# Fitting an antibody to BolA

The target was BolA from Gammaproteobacteria: MVTTHDIKQWIETGLSESRVISAEGDGHHFEAVVLCPTFEGQTALTRHRLVYNALGSHMQSDIHALSLKTYTPDEYERG

The starting binder was an antibody Fv: VH: QVQLQQSGPRLVRPSQTLSLTCAISGDSINKYGAIWSWIRQSPSRGLEWLGRTAVFFNGPNKYAVSVESRITVNPDTSRNQFTLQLNSVTPEDTALYYCARVGEGNPPRDYYDYWGQGTLVTVSS VL: QSALTQPASVSGSPGQSITISCTGTSSDIGRYNNVHWYQQHPDKAPKVLLYEVSKRISGVSSRFSGSKSGNTASLTISGLQAEDQADYHCQSITSSDVFVFGGGTKLTVL

Below, H: and L: mark the binder's heavy and light chains, target residues have no prefix, and numbering runs sequentially along each chain. Every structure and binding effect was predicted by computer, not measured.

The site centred on a helix running through Leu45, Arg49 and Tyr52. All three heavy-chain loops met Arg49, while the light chain lay by Gly41, Thr43 and Leu45. Each step made substitutions in the template, meaning the best design so far.

## The loops around Arg49

Step 1 was H:p.Tyr32Val + H:p.Gly33Ala + H:p.Arg109Pro. The tyrosine had rested on Met59, and the other two made backbone hydrogen bonds to Arg49. What the trio did, basically, was boost predicted binding greatly, and it became the template. The binder shifted, keeping both bonds: H:Val32 contacted Tyr52, Met59 and Gln60, H:Ala33 pressed against Arg49, and the H:Asn30 backbone bonded to Gln60. A snugger fit and stiffer loops may both have helped.

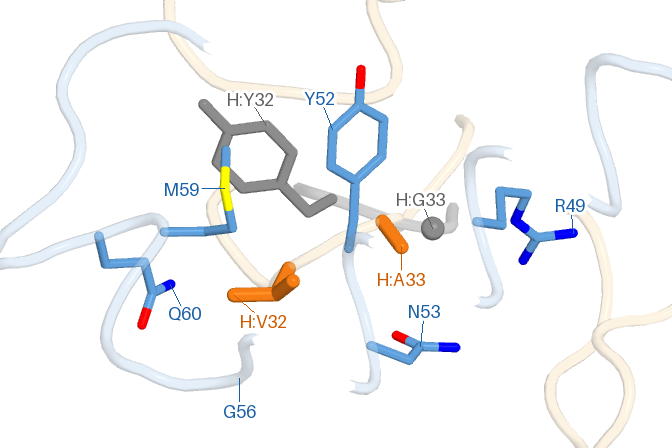
H:p.Tyr32Val + H:p.Gly33Ala near Arg49, Tyr52 and Met59, with old side chains gray, new ones orange and target residues blue. The close-ups each come from a single predicted structure, whose polar contacts are dashed; the description keeps to bonds found in a majority of the models.

Step 2 tried H:p.Lys31Val + H:p.Gly105Val + H:p.Pro108Leu. The lysine had grazed Gln60 and the glycine Asn53, while the proline lay against Arg49 and Leu50. Compared with the template, these substitutions produced looser predicted binding. H:Val105 lost contact and H:Leu108 only skimmed the surface, suggesting that proline's compact ring fitted the helix better.

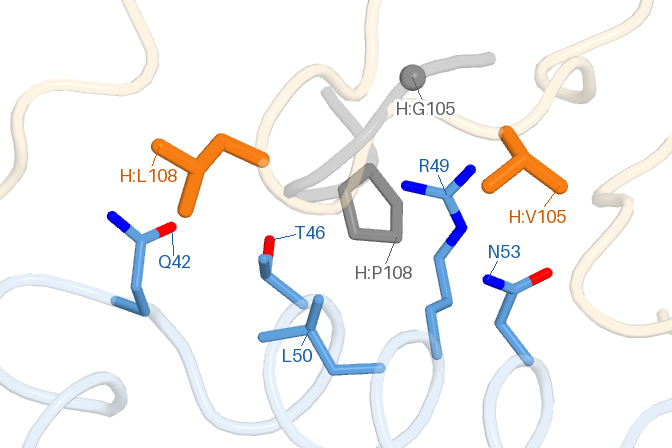
H:p.Pro108Leu + H:p.Gly105Val beside Arg49, Leu50 and Asn53.

Step 3 was H:p.Val32Tyr + H:p.Phe56Gly + H:p.Phe57Ile. The valine had covered Tyr52, Met59 and Gln60, and H:Phe56 met Tyr52, Met59, Ala65 and Leu66; H:Phe57 made only glancing contacts. This binder was predicted to underperform the template by far. H:Tyr32 kept Met59 and Gln60 and H:Ile57 reached Tyr52, but glycine probably could not replace the lost ring's packing.

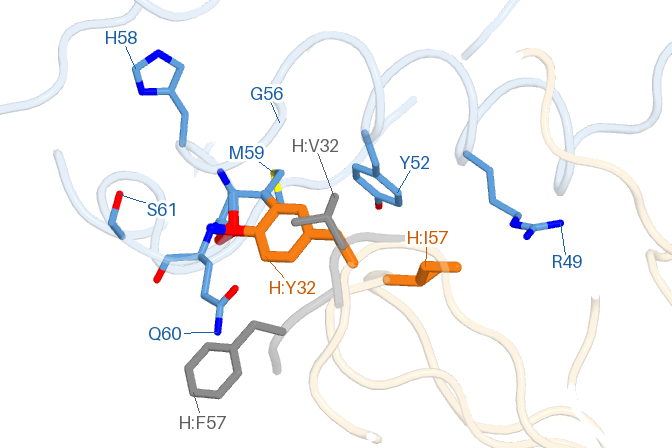
H:p.Val32Tyr + H:p.Phe57Ile around Tyr52, Met59 and Gln60.

Step 4 examined H:p.Val32His + H:p.Ile35Glu + H:p.Phe57Ser + L:p.Tyr32Trp. Besides the valine and phenylalanine near Met59, this replaced an isoleucine on Leu45 and Arg49 and a tyrosine on Gln42 and Thr43. Predicted binding was sharply diminished. The complex could not be modelled reliably, so blaming the loss of hydrophobic side chains remains a guess.

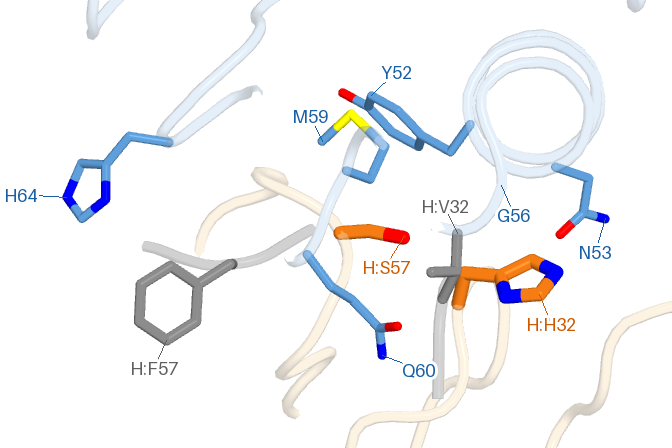
H:p.Val32His + H:p.Phe57Ser, laid onto the template's pose, near Tyr52 and Met59.

## The threonines and the strand

Step 5 introduced H:p.Lys31Arg + H:p.Phe56Tyr + H:p.Asp110Glu + L:p.Ile93Leu. The lysine had brushed Gln60 and the aspartate Thr46; the phenylalanine lay among Tyr52, Met59, Ala65 and Leu66, and the isoleucine on Leu45. What the set did was boost predicted binding, and it was carried forward. H:Glu110 hydrogen-bonded to Thr43 and Thr46, plausibly thanks to its longer reach. H:Tyr56 met Met59, Gln60 and His64, L:Leu93 added Thr43, and H:Glu104 formed a salt bridge with Arg49, so the credit could not be assigned.

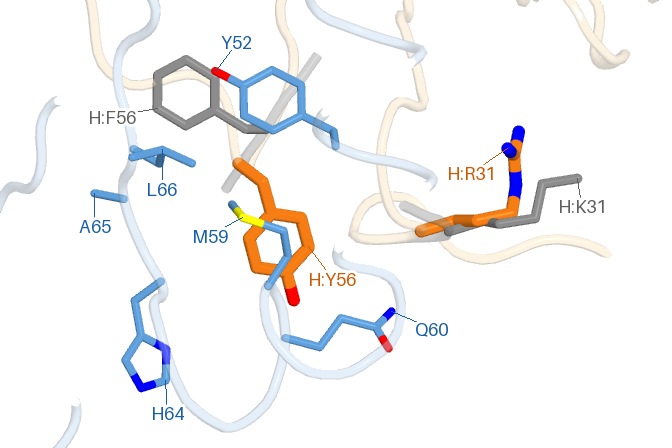
H:p.Phe56Tyr + H:p.Lys31Arg by Met59, Gln60 and His64.

Step 6 was H:p.Phe57Met + H:p.Asn58Leu. By now the phenylalanine sat on Leu45 and Tyr52, and the asparagine on the strand residue Ser67. The pair produced tighter predicted binding than the template and replaced it. H:Met57 added Arg49 to the ring's contacts, while H:Leu58 stayed on Ser67. Flexible methionine may have followed the helix more closely.

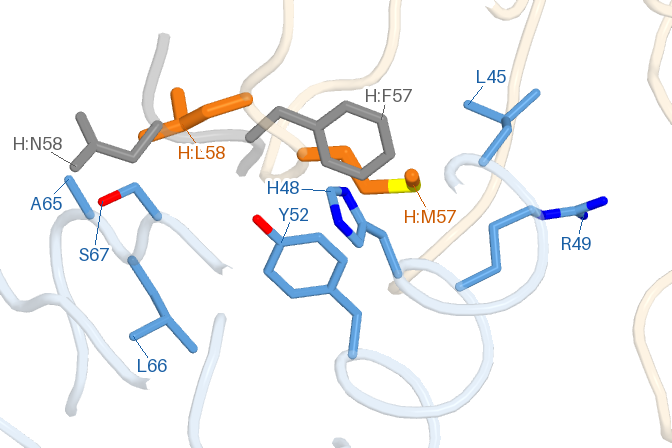
H:p.Phe57Met + H:p.Asn58Leu with Leu45, Arg49, Tyr52 and Ser67.

Step 7 combined H:p.Leu58Phe + H:p.Pro107Gly + L:p.Thr94Leu + L:p.Phe99Glu. The leucine had rested on Ser67 and the phenylalanine on Leu45; the proline made faint contacts and the threonine no steady ones. The resulting binder fell far short of the template in the prediction. H:Phe58 moved to Ala65, L:Glu99 left Leu45, and hydrogen bonds to Arg49 and Thr43 disappeared. A charge probably suited hydrophobic Leu45 poorly.

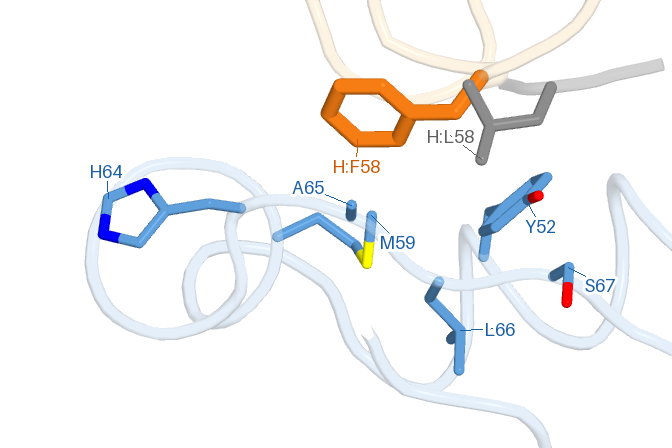
H:p.Leu58Phe alongside Ala65, Leu66 and Ser67.

Step 8 examined H:p.Pro108Ser + H:p.Glu110Gln, replacing the proline on Arg49 and Leu50 and the glutamate bridging both threonines. Modelled binding was greatly diminished. H:Ser108 hydrogen-bonded to Arg49 instead of packing against it, and H:Gln110 held only Thr46. The new bond apparently did not repay those losses.

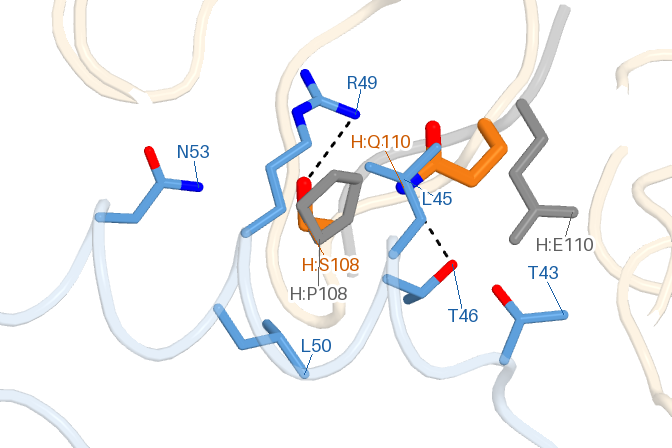
H:p.Pro108Ser + H:p.Glu110Gln facing Thr43, Thr46 and Arg49.

## The flanks at Gln60 and Gln42

Step 9 was H:p.Arg31Leu + H:p.Tyr56Trp + H:p.Leu58Arg + L:p.Tyr32Met. The arginine had grazed Gln60, H:Tyr56 covered Met59 and Gln60, the leucine met Ser67, and L:Tyr32 lay over Gln42 and Thr43. What these did, basically, was cut predicted binding steeply. H:Trp56 took over Arg49 and Tyr52 from H:Met57, perhaps crowding it out, while H:Arg58 and L:Met32 made little contact.

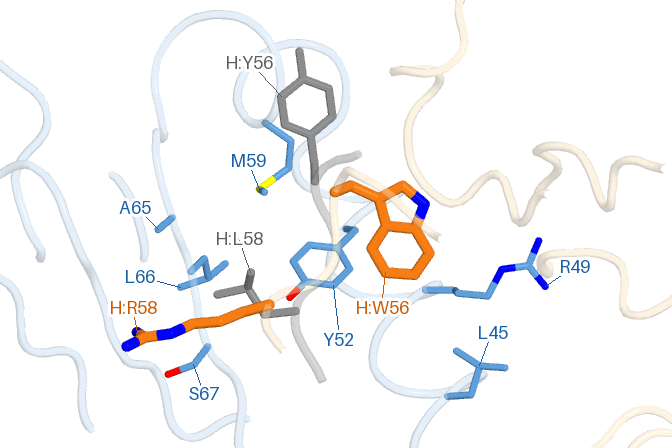
H:p.Tyr56Trp + H:p.Leu58Arg near Arg49, Tyr52 and Ser67.

Step 10 tried H:p.Asn30Ser + H:p.Glu110Gln + L:p.Tyr32Leu. The asparagine's backbone had bonded to Gln60, the glutamate to both threonines, and the tyrosine covered Gln42 and Thr43. Against the template, this produced looser predicted binding. H:Ser30 kept the backbone bond, but L:Leu32 made only light contact and H:Gln110 again missed Thr43. Neutral glutamine seemed less able to hold both threonines.

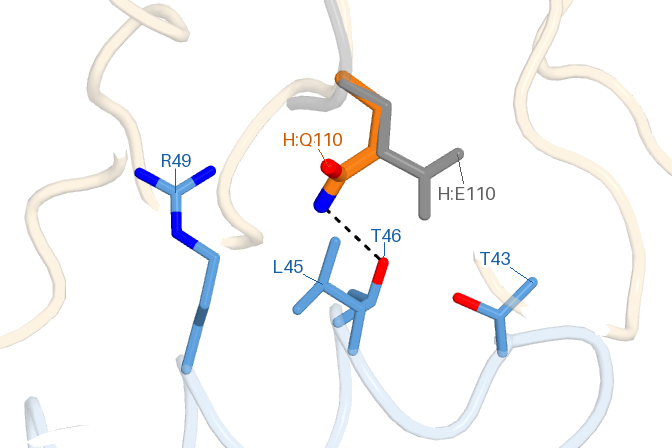
H:p.Glu110Gln beside Thr43 and Thr46.

Step 11, H:p.Glu110Lys + L:p.Asn34Gln, changed that same glutamate and an asparagine brushing Thr43. The binder bearing them was predicted to underperform the template severely. No trustworthy pose emerged, though lysine's inability to accept the threonines' hydrogen bonds is a plausible cause.

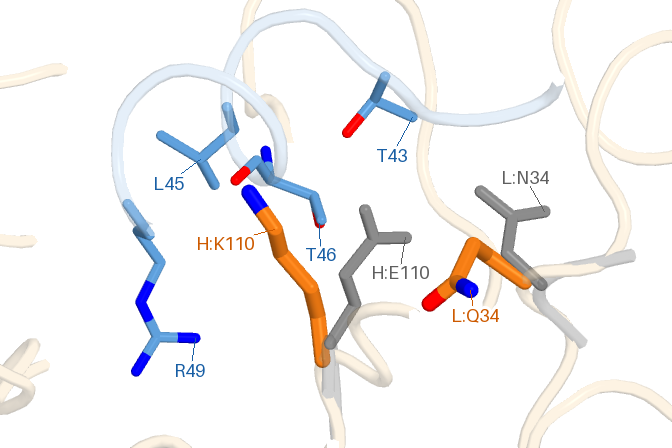
H:p.Glu110Lys + L:p.Asn34Gln, overlaid on the template's pose, near Thr43 and Thr46.

Step 12 examined L:p.Tyr32Leu + L:p.Thr94Asn. The tyrosine had lain on Gln42 and Thr43, and the threonine had no stable partner. Predicted binding was essentially unaffected, and the template stayed. L:Leu32 merely grazed Gly41, and L:Asn94 Thr43. The ring thus looked dispensable, pointing to the heavy-chain substitutions as the likelier cost in step 10.

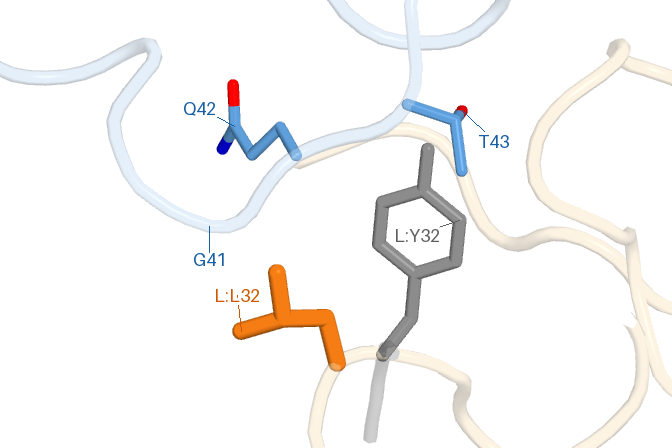
L:p.Tyr32Leu by Gly41, Gln42 and Thr43.

## The packing around Leu45 and Arg49

Step 13 was H:p.Tyr56Gly + H:p.Met57Ile + H:p.Val102Gly + L:p.Thr94Asp. The tyrosine had covered Met59 and Gln60, and the methionine Leu45, Arg49 and Tyr52; the others made little or no contact. What the set did was reduce predicted binding. H:Gly56 and H:Ile57 both lost the target, although H:Val55 moved onto Arg49 and Tyr52, possibly cushioning the loss.

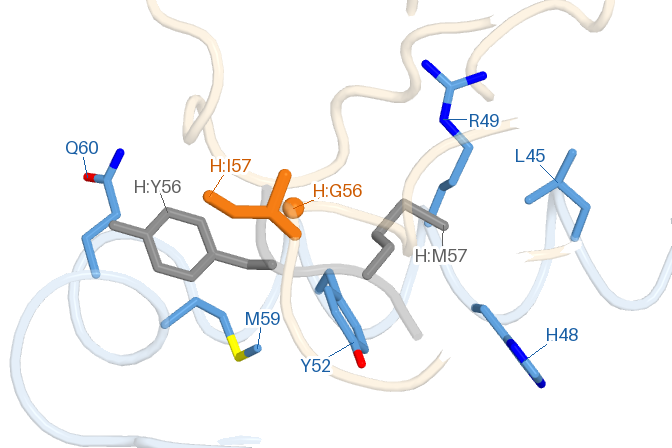
H:p.Tyr56Gly + H:p.Met57Ile around Leu45, Tyr52 and Met59.

Step 14 combined H:p.Pro109Trp + L:p.Tyr32Thr + L:p.Leu93Thr. The proline's backbone had bonded to Arg49, the tyrosine met Gln42 and Thr43, and the leucine Thr43 and Leu45. Relative to the template, these produced much looser predicted binding. The backbone bond survived, but L:Thr93 no longer reached Leu45. Lost hydrophobic cover or lost loop rigidity could have been responsible.

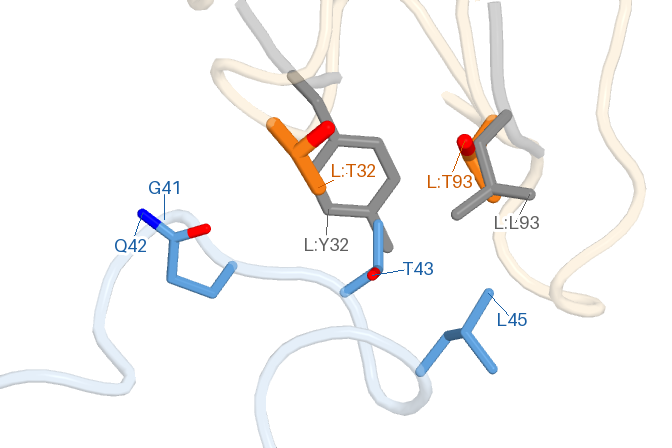
L:p.Tyr32Thr + L:p.Leu93Thr near Gly41, Thr43 and Leu45.

Step 15, H:p.Leu58Phe + H:p.Gly103Arg, replaced the leucine on Ser67 and a glycine whose backbone bonded to Arg49. This binder trailed the template by a wide predicted margin. H:Phe58 turned to His29, and H:Arg103 kept the bond. The contacts explained little, though a second positive charge near Arg49 may have hurt.

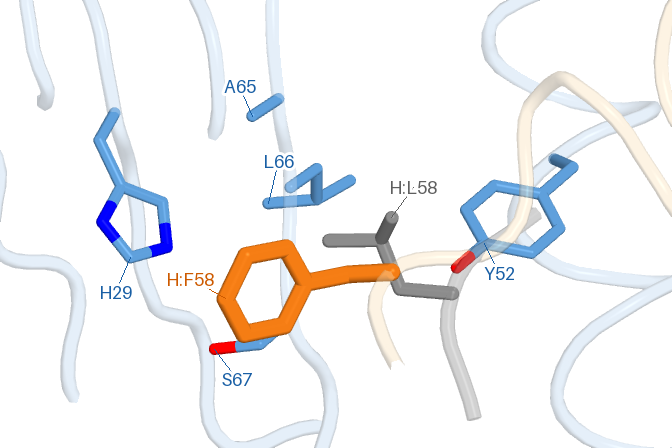
H:p.Leu58Phe with His29, Ala65 and Ser67.

Step 16 examined H:p.Val32Asp + L:p.Asp97Leu + L:p.Phe99Trp. The valine had contacted Tyr52, Met59 and Gln60. Both light-chain residues touched Leu45, with the aspartate also meeting Ala44 and hydrogen-bonding to the Leu45 backbone. Predicted binding was heavily diminished, with no dependable pose to inspect. Charging a hydrophobic contact and removing that bond were both possible causes.

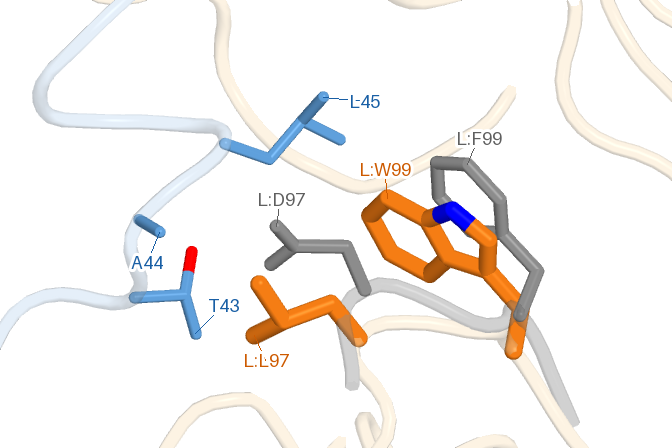
L:p.Asp97Leu + L:p.Phe99Trp, placed on the template's pose, beside Thr43, Ala44 and Leu45.

## The whole interface

The best design came from step 6, carried the substitutions of steps 1, 5 and 6, and was predicted to bind far better than the start, with a confidently modelled interface.

Its sequence was: VH: QVQLQQSGPRLVRPSQTLSLTCAISGDSINRVAAIWSWIRQSPSRGLEWLGRTAVYMLGPNKYAVSVESRITVNPDTSRNQFTLQLNSVTPEDTALYYCARVGEGNPPPEYYDYWGQGTLVTVSS VL: QSALTQPASVSGSPGQSITISCTGTSSDIGRYNNVHWYQQHPDKAPKVLLYEVSKRISGVSSRFSGSKSGNTASLTISGLQAEDQADYHCQSLTSSDVFVFGGGTKLTVL

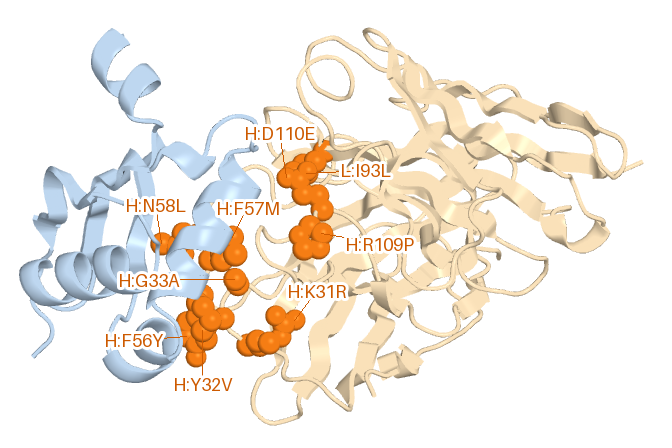
The final complex, with BolA pale blue, the binder pale orange and side chains that differ from the start as orange spheres.

The predictions favored surrounding Arg49 with backbone hydrogen bonds from compact residues (H:Ala33, H:Gly103 and H:Pro109), with H:Pro108 packed alongside. They favored hydrophobic cover for Leu45 from H:Ile35, H:Met57, L:Leu93 and L:Phe99, and acidic hydrogen-bond acceptors near the start of the helix: H:Glu110 for Thr43 and Thr46, and L:Asp97 for the Leu45 backbone. On the other flank, small H:Val32 and aromatic H:Tyr56 covered Met59 and Gln60, while aliphatic H:Leu58 met Ser67.

Because substitutions always came in groups, each preference is an inference. L:Tyr32 appeared replaceable, but the predictions argued against charged or polar replacements in the hydrophobic cover, glycine or tryptophan in place of H:Tyr56, bulkier residues in place of H:Leu58, and giving up H:Pro108 or H:Glu110.